# Designing a nanobody against a JAB domain-containing protein from Nostoc

Target: MNLVNYIIAATDELPPITAQLYEYIFAANGVFIRAKRSFMEAMWPIGECEIRGLAEVEAYLRWEGEQIPFSFLNQMLVDAQSTHNEVLWYLWQETDWLMSKPEQLASPHSVTPVYHSLVNTDYEKALVEVHSHGDMRPFFSSQDNADEQGFRIYAVLGCVRSRPAISVRIGLAGYFCPIPAYMVFADFNNDLIEDTYEH

Starting nanobody, with both chains numbered sequentially: QVQLQESGGGLVQAGGSLRLSCAASGSISSVLAMGWYRQAPGKQRELVAHSLKSGLNIYADSVKGRFTISRDNAKNTVYLQMNSLKPEDTAVYYCNAYVTDLDGKRGTYWGQGTQVTVSS

This is the structural model for those sequences.
């Protein structure tokens, strides 16, 4: 079993995902990345590819998880408002959604979980990572891109003390696919927190 | 301000097919996503499929491979092709759209719902 596979889409019926990490798909309509984990499977374009004779494939997100109750987002916002530092949260689903704030080193401009052996097993379970940017807009920075390598949903809360806003994306191996916040958070209220999707 | 017009529901035997459509109209600057949720009696509303402006299609695990969503951006219309229907697909299907209005505000809008009934 390979860590990474490379698939040529000779037909539009792709084989099952077997790579441990992710797979590249070369299709008539682009180069795609795909992966599966508990609760989700996704495939989206990451580059252009024009090879005659290949089939076209469609990007997708297959979602098994429930939406996260909006109350978690409210709690994260309150926590972010109580400090000038960035804050990092992990969220995962068992019977119900659970959230933890791992032991972390934080400043107004960065947040990093404390590495090792005090082991935040919640990281391994996390389907969703959220961090805050304090009063700044919720853009994913180049540092966020470098840090956000696992197959997860990533979100940034920003403008937390003015007009709170959120950006949400799927991430995998340094490739990203923006998605609207309401796909992740139940009963999402754009009047309380602005979703920046496709701004 | 924004209205969703749904069509295509009905009664069908198991193994059959239906196609739903939904058109958005009104004070729309951009349609960011469109699709369907469904609600069976006594159950919570659940995601079925959504098509994002980016081209990403989102599916519930229970329908992937049987249902296909597609979108006509020129008409602000989305279609759901439902194949290999099962009795557990019986529900009211609600069109849902995520829209930026002409004032630049974002919000979700819901259709009235259309009944899909799959008999065994």
């Amino acid at each position: 079993m390979n860590l990474v596979n490379y698939i040529i889409a000779a037909t539009d019926e792709l084989p099952p995902i077997t790579a441990q990490l992710y797979e590249y798909i070369f299709a008539a309509n682009g180069v795609f990345i795909r992966a599966k984990r508990s609760f989700m499977e996704a495939m989206w374009p990451i580059g252009e590819c024009e090879i005659r004779g290949l089939a076209e494939v469609e990007a997708y997100l297959r979602w098994e998880g429930e939406q996260i109750p909006f109350s978690f987002l409210n709690q994260m916002l309150v926590d972010a408002q109580s400090t000038h530092n960035e804050v990092l949260w992990y969220l995962w689903q068992e019977t119900d959604w659970l959230m933890s704030k791992p032991e972390q080193l934080a400043s107004p401009h960065s947040v990093t979980p404390v590495y090792h052996s005090l082991v935040n097993t919640d990281y391994e379970k996390a389907l969703v990572e959220v961090h805050s940017h304090g009063d700044m807009r919720p853009f994913f920075s180049s540092q966020d891109n470098a840090d956000e390598q696992g197959f997860r949903i990533y979100a940034v809360l920003g403008c937390v003390r003015s007009r709170p806003a959120i950006s949400v994306r799927i991430g995998l191996a340094g490739y990203f696919c923006p998605i609207p916040a309401y796909m992740v958070f139940a009963d999402f209220n754009n009047d309380l927190i602005e979703d920046t999707y496709e701004h | 301000q924004v209205q969703l017009q749904e069509s295509g529901g009905g009664l069908v035997q198991a193994g059959g097919s239906l196609r739903l459509s939904c058109a958005a109209s009104g004070s729309i600057s951009s349609v960011l996503a469109m699709g369907w949720y469904r609600q069976a009696p006594g159950k919570q509303r659940e995601l079925v499929a959504h098509s994002l402006k980016s081209g990403l299609n989102i599916y519930a695990d229970s329908v992937k491979g049987r249902f296909t969503i597609s979108r006509d951006n020129a008409k602000n219309t989305v279609y759901l092709q439902m194949n290999s229907l099962k009795p557990e697909d019986t529900a009211v299907y609600y069109c849902n759209a995520y829209v930026t209005d002409l004032d630049g505000k974002r919000g979700t809008y819901w259709g009235q719902g259309t009944q899909v009934t799959v008999s065994s």

The structures and effects described here are computed predictions, and real binding may differ.

## Variant 1

We begin with glutamine in place of Leu56 and phenylalanine in place of Tyr98. Leu56, in CDR2, lies against the target's Ala59, Tyr60 and Leu61. Tyr98, in CDR3, touches its Pro180 and Tyr182 and hydrogen-bonds to Asn190 and Asp195.

Against our baseline, the starting design, predicted binding is greatly reduced. No reliable complex emerges, so we cannot assign blame.

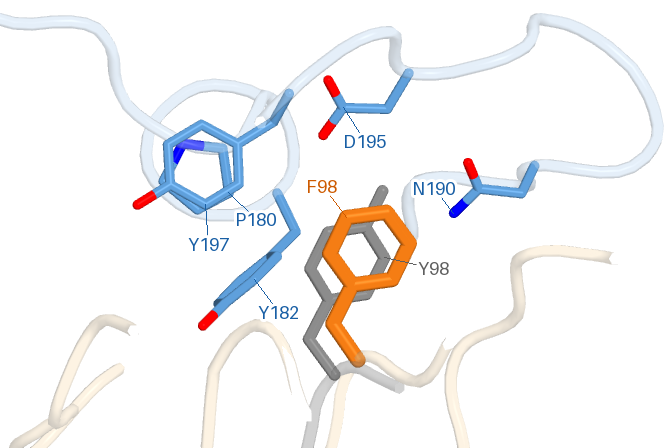
Phenylalanine in place of Tyr98 near the target's Pro180, Tyr182 and Asp195, with the old side chain gray, the new orange and target residues blue. The close-ups each come from a single predicted structure, whose polar contacts are dashed; the discussion ignores those that don't recur across predictions.

## Variant 2

Next comes histidine in place of Ser54, which grazes the target's Tyr197 and Glu198, and methionine in place of Arg106, which hydrogen-bonds along the target's C-terminal tail.

This variant falls far behind in the prediction, with no dependable placement. Methionine's side chain cannot donate arginine's hydrogen bonds, which may contribute.

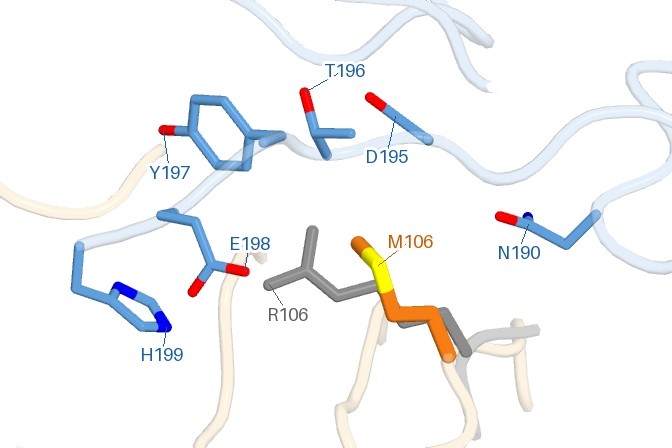
Methionine in place of Arg106 near target residues Asp195 to His199.

## Variant 3

Now we put lysine in place of both Leu32 and Arg106. Leu32, in CDR1, rests against the target's Tyr197 and Glu198, while Arg106 bonds to their backbone, to Asp195's and to His199.

The modelled interface deteriorates. Lys32 bonds to Glu198's backbone and Lys106 pairs with Glu194, but Lys106 retains only the Asp195 backbone bond, perhaps loosening the hold on the tail.

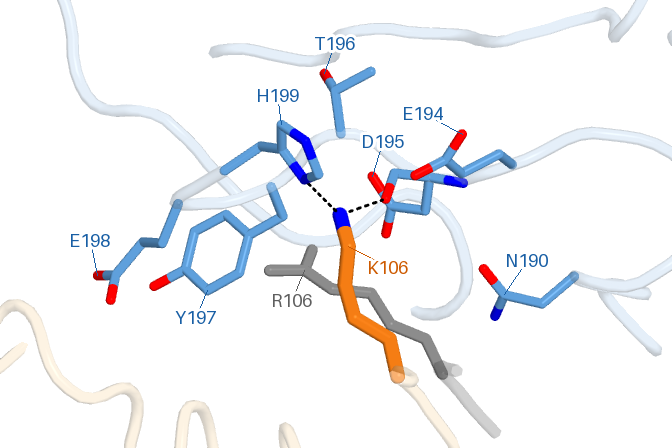
Lysine in place of Arg106 near the target's Glu194, Asp195 and Tyr197.

## Variant 4

Here we have phenylalanine in place of Leu56, beside the target's Ala59 to Leu61, and tryptophan in place of Tyr98, beside its Pro180 and Tyr182.

The result is a much poorer predicted binder. Both side chains grow, so crowding is plausible, but there is no trustworthy structure to check.

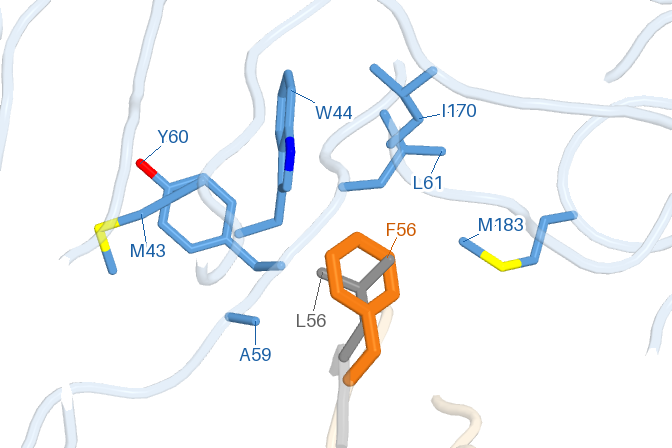
Phenylalanine in place of Leu56 near the target's Ala59, Tyr60 and Leu61.

## Variant 5

Take valine in place of Asn57, whose backbone pairs with the target's Leu61, and leucine in place of Gly107, which brushes its Asn190.

The pair is predicted to destabilize the complex severely. Val57 keeps the pairing and touches Glu58 and Tyr60, while Leu107 finds no lasting partner. The contacts don't explain the loss; CDR3 may need glycine's flexibility.

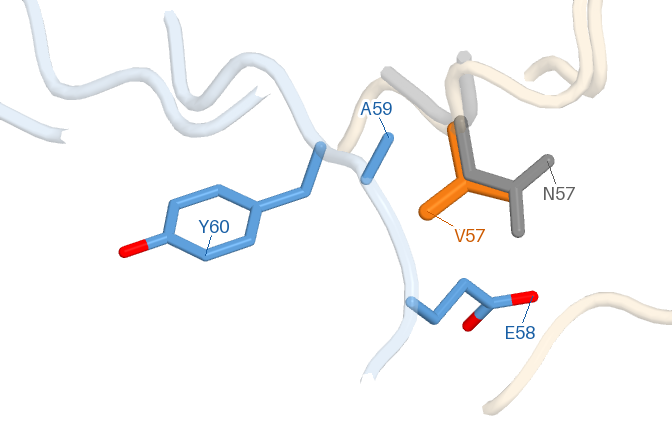
Valine in place of Asn57 near the target's Glu58, Ala59 and Tyr60.

## Variant 6

Staying with CDR2, we try aspartate in place of Lys53, which skims the target's Tyr197 and Glu198, and tryptophan in place of Tyr59, whose backbone bonds to its Leu61 and Trp63.

This one comes out ahead in the prediction and becomes the baseline, carrying both substitutions. Asp53 hydrogen-bonds to Tyr197, and it and Ser54 meet His199. Trp59 keeps the same backbone bonds, so the new tail contacts are the likelier explanation.

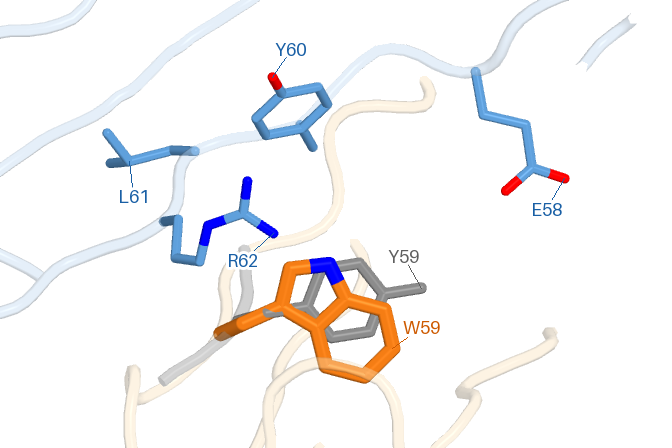
Tryptophan in place of Tyr59 near the target's Tyr60, Leu61 and Arg62.

## Variant 7

What about asparagine in place of Asp53 and methionine in place of Leu56? The aspartate engages the target's Tyr197 and His199, and the leucine its Ala59 to Leu61.

Predicted binding is reduced. Asn53 keeps the Tyr197 bond, but it and Ser54 lose His199. Met56 trades Leu61 for Ile170 and Cys177. Either the lost charge or the altered packing could be responsible.

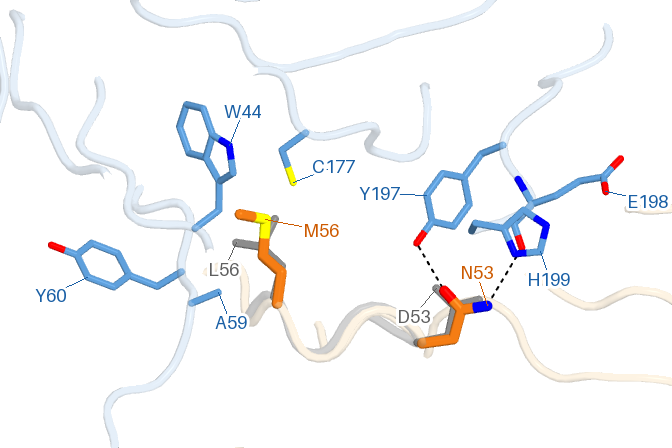
Methionine in place of Leu56 and asparagine in place of Asp53, near the target's Tyr60, Cys177, Tyr197 and His199.

## Variant 8

Now consider tyrosine in place of Asp53 and histidine in place of Arg106. Both existing residues hydrogen-bond to the target's tail, at Tyr197 and, for arginine, Asp195 too.

The modelled interface deteriorates sharply. Tyr53 makes no sustained contact and His106 only skims the tail, so these rings probably cannot reproduce the original bonding geometry.

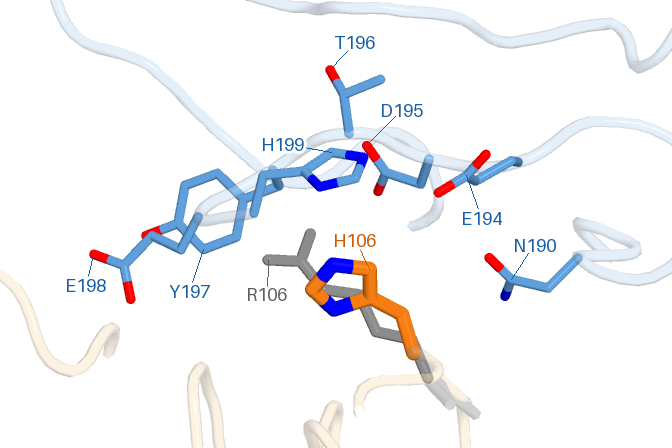
Histidine in place of Arg106 near the target's Asp195, Tyr197 and Glu198.

## Variant 9

We put valine in place of Ala33, which touches the target's Tyr182, and tyrosine in place of Ile58, which sits against its Leu61 and Met183.

We get a poorer predicted binder. Val33 adds Pro180. Tyr58 leaves Met183 and bonds to Trp63's backbone, while the binder's Trp59 loses its own bond there. The larger ring may disturb the strand pairing.

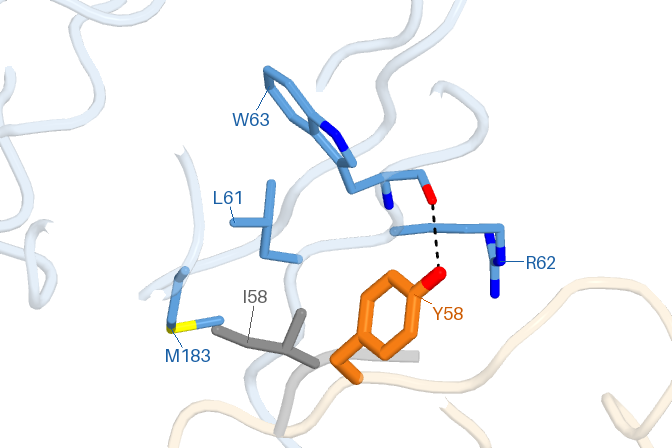
Tyrosine in place of Ile58 near the target's Leu61, Trp63 and Met183.

## Variant 10

Next is leucine in place of Asn57 and glutamate in place of Trp59. Their backbones pair with the target's Ala59, Leu61 and Trp63.

Predicted binding is improved, and both join the baseline. With the pairing intact, Leu57 leans against Glu58 and Tyr60, and Glu59 forms a salt bridge with Arg62. Both side chains appear to reinforce what the backbone already does.

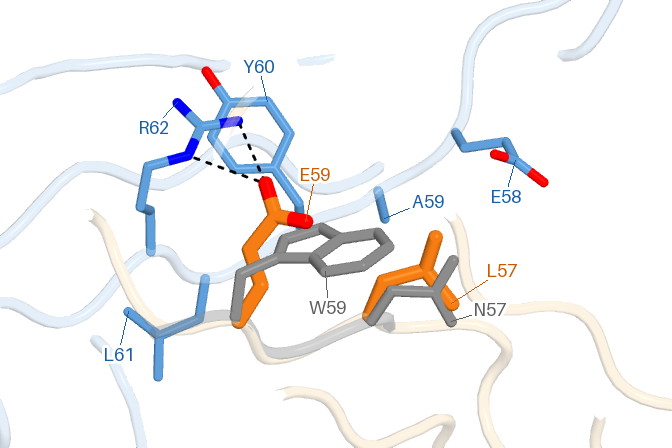
Leucine in place of Asn57 and glutamate in place of Trp59, near the target's Glu58, Tyr60 and Arg62.

## Variant 11

Here it is arginine in place of Leu52, which contacts the target's Ile179 and Pro180, and serine in place of Asp53, partner to its Tyr197 and His199.

The variant lands far behind in the prediction, without a credible binding arrangement. Burying a charge against a nonpolar patch could be costly, as could losing aspartate's contacts.

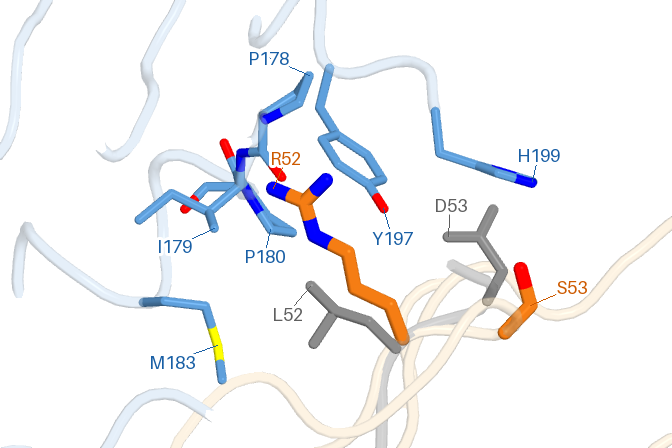
Arginine in place of Leu52 and serine in place of Asp53, overlaid on the baseline's pose near the target's Ile179, Pro180 and Tyr197.

## Variant 12

In CDR3, we try leucine in place of Asn96, which grazes the target's Tyr182, and aspartate in place of Tyr98, which spans its Pro180, Tyr182, Asn190 and Asp195.

Predicted binding is essentially unchanged, and the baseline stays. Leu96 settles against Tyr182 and Asp98 hydrogen-bonds to it, perhaps offsetting tyrosine's lost contacts.

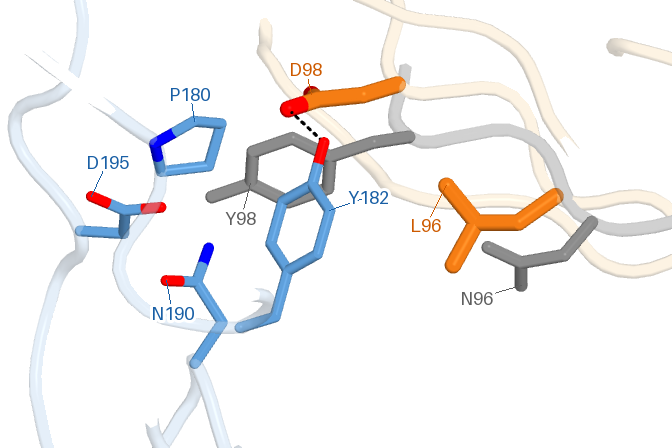
Aspartate in place of Tyr98 and leucine in place of Asn96, near the target's Pro180 and Tyr182.

## Variant 13

Now we have leucine in place of Tyr98, which bonds to the target's Asn190 and Asp195, and lysine in place of Arg106, which bonds to its backbone at Asp195 and Tyr197.

The prediction comes out about level, so neither is kept. Leu98 preserves contact with Pro180 and Tyr182, and this time lysine retains both backbone bonds. Tyrosine's hydrogen bonds look dispensable here.

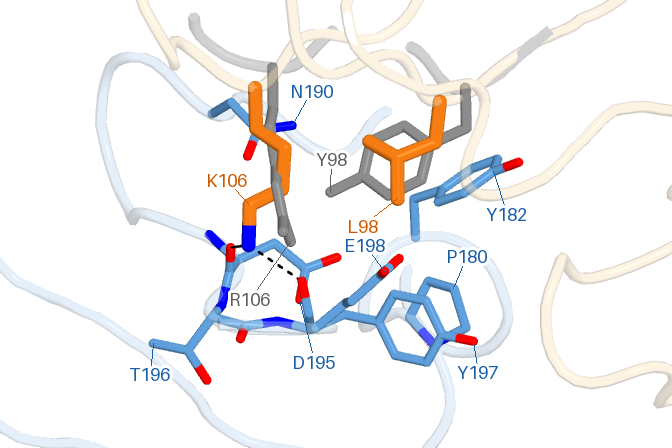
Leucine in place of Tyr98 and lysine in place of Arg106, near the target's Tyr182, Asp195 and Tyr197.

## Variant 14

We put valine in place of both Leu32, against the target's Tyr197, and Ile58, against its Leu61 and Met183.

The modelled interface improves, and both valines enter the baseline. They keep the same partners, while Leu52 gains Met183, and Tyr98 and Arg106 nestle against Asn190. Smaller side chains may allow closer seating, though neither can be credited alone.

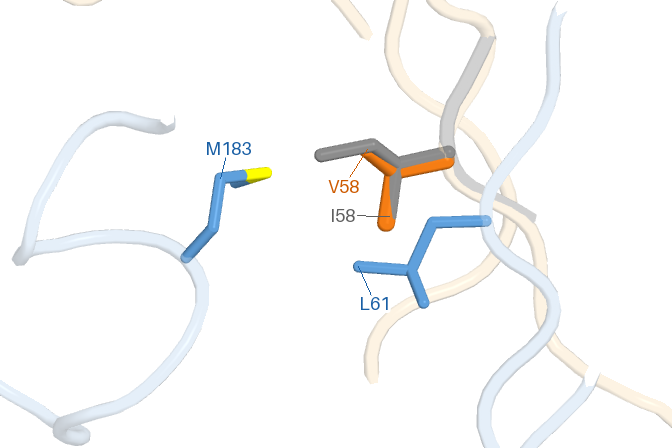
Valine in place of Ile58 near the target's Leu61 and Met183.

## Variant 15

Consider valine in place of both Asp53 and Arg106. Each currently hydrogen-bonds to the target's tail, and the arginine also forms a salt bridge with Glu198.

This is a far poorer predicted binder. Val53 retains only His199, and Val106 just brushes Asn190. Short nonpolar side chains cannot supply those bonds, which probably explains the drop.

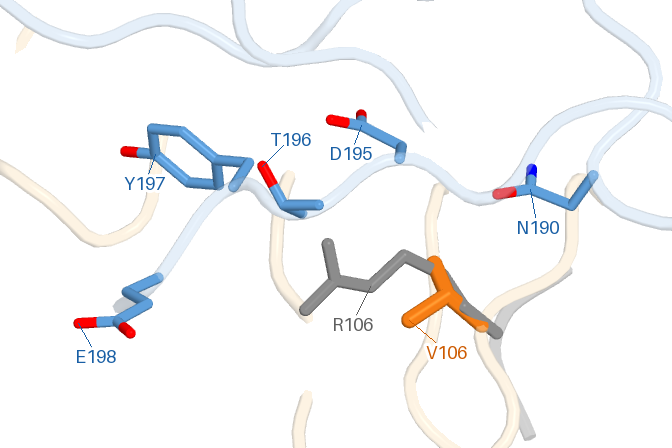
Valine in place of Arg106 near the target's Asn190, Asp195 and Glu198.

## Variant 16

We try tyrosine in place of Glu59, partner to the target's Arg62, and leucine in place of Tyr98, which bonds to its Asn190 and Asp195.

The combination is predicted to destabilize the complex. Tyr59 keeps the backbone pairing without the salt bridge, and Leu98 holds only Pro180 and Tyr182. Since variant 13 tolerated Leu98, suspicion falls on the salt bridge, although that baseline differed.

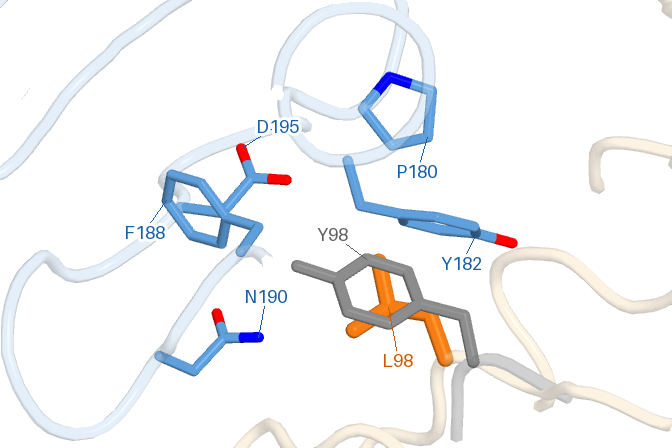
Leucine in place of Tyr98 near the target's Pro180, Tyr182 and Asn190.

## Variant 17

Here we have aspartate in place of Leu56, against the target's Ala59 and Tyr60, and phenylalanine in place of Leu57, against its Glu58.

Predicted binding is drastically reduced, and the nanobody finds no convincing position. A charge in the nonpolar site at 56 is a plausible cause, as is the bulkier ring at 57.

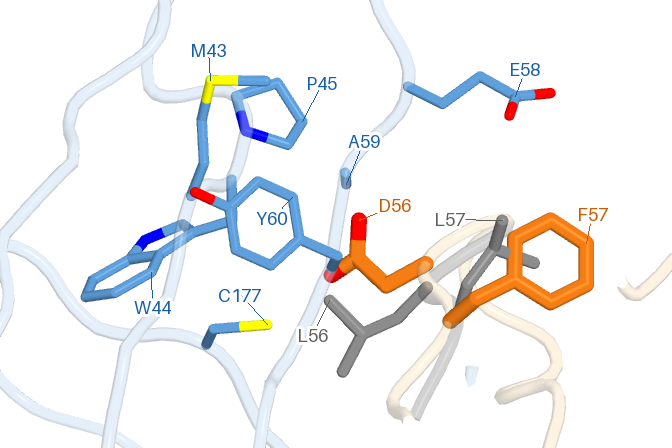
Aspartate in place of Leu56 and phenylalanine in place of Leu57, overlaid on the baseline's pose near the target's Glu58, Ala59 and Tyr60.

## What the predictions favor

The best design is variant 14, carrying Val32, Asp53, Leu57, Val58 and Glu59. It is a far better predicted binder than the start, with a confidently modelled interface.

Its sequence: QVQLQESGGGLVQAGGSLRLSCAASGSISSVVAMGWYRQAPGKQRELVAHSLDSGLLVEADSVKGRFTISRDNAKNTVYLQMNSLKPEDTAVYYCNAYVTDLDGKRGTYWGQGTQVTVSS

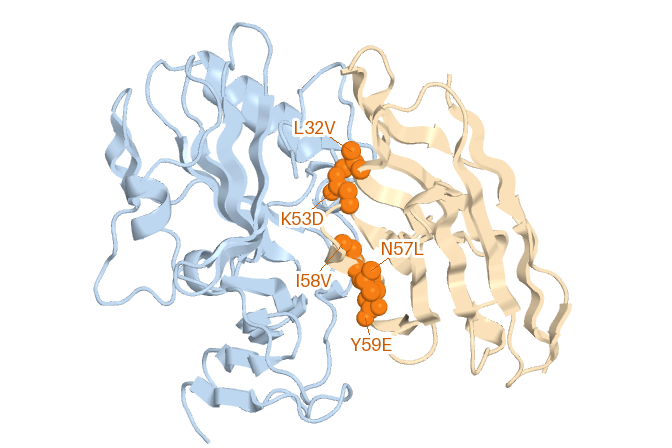
The final complex, target pale blue and binder pale orange, with side chains that differ from the start as orange spheres.

Because substitutions came in pairs, each preference is an inference. Along the target's Ala59 to Trp63, the predictions favor backbone pairing through binder positions 57 and 59, with leucine at 57 and glutamate at 59 facing Arg62. Nearby, they favor modest aliphatic side chains: Leu52 against the target's Pro180 and Met183, Val58 against Leu61 and Met183, and Leu56 against Ala59 and Tyr60. Every variant replacing Leu56 fell behind.

At the target's acidic tail, they favor Val32 beside Tyr197, aspartate at 53, and a long, positively charged hydrogen-bond donor at 106, preferably arginine. Binder position 98, by the target's Tyr182, is more forgiving, tolerating leucine or aspartate in some combinations.

The predictions discourage charges at binder positions 52 and 56, aromatic rings at 56 to 58, and anything that removes the hydrogen bonds from 53 and 106.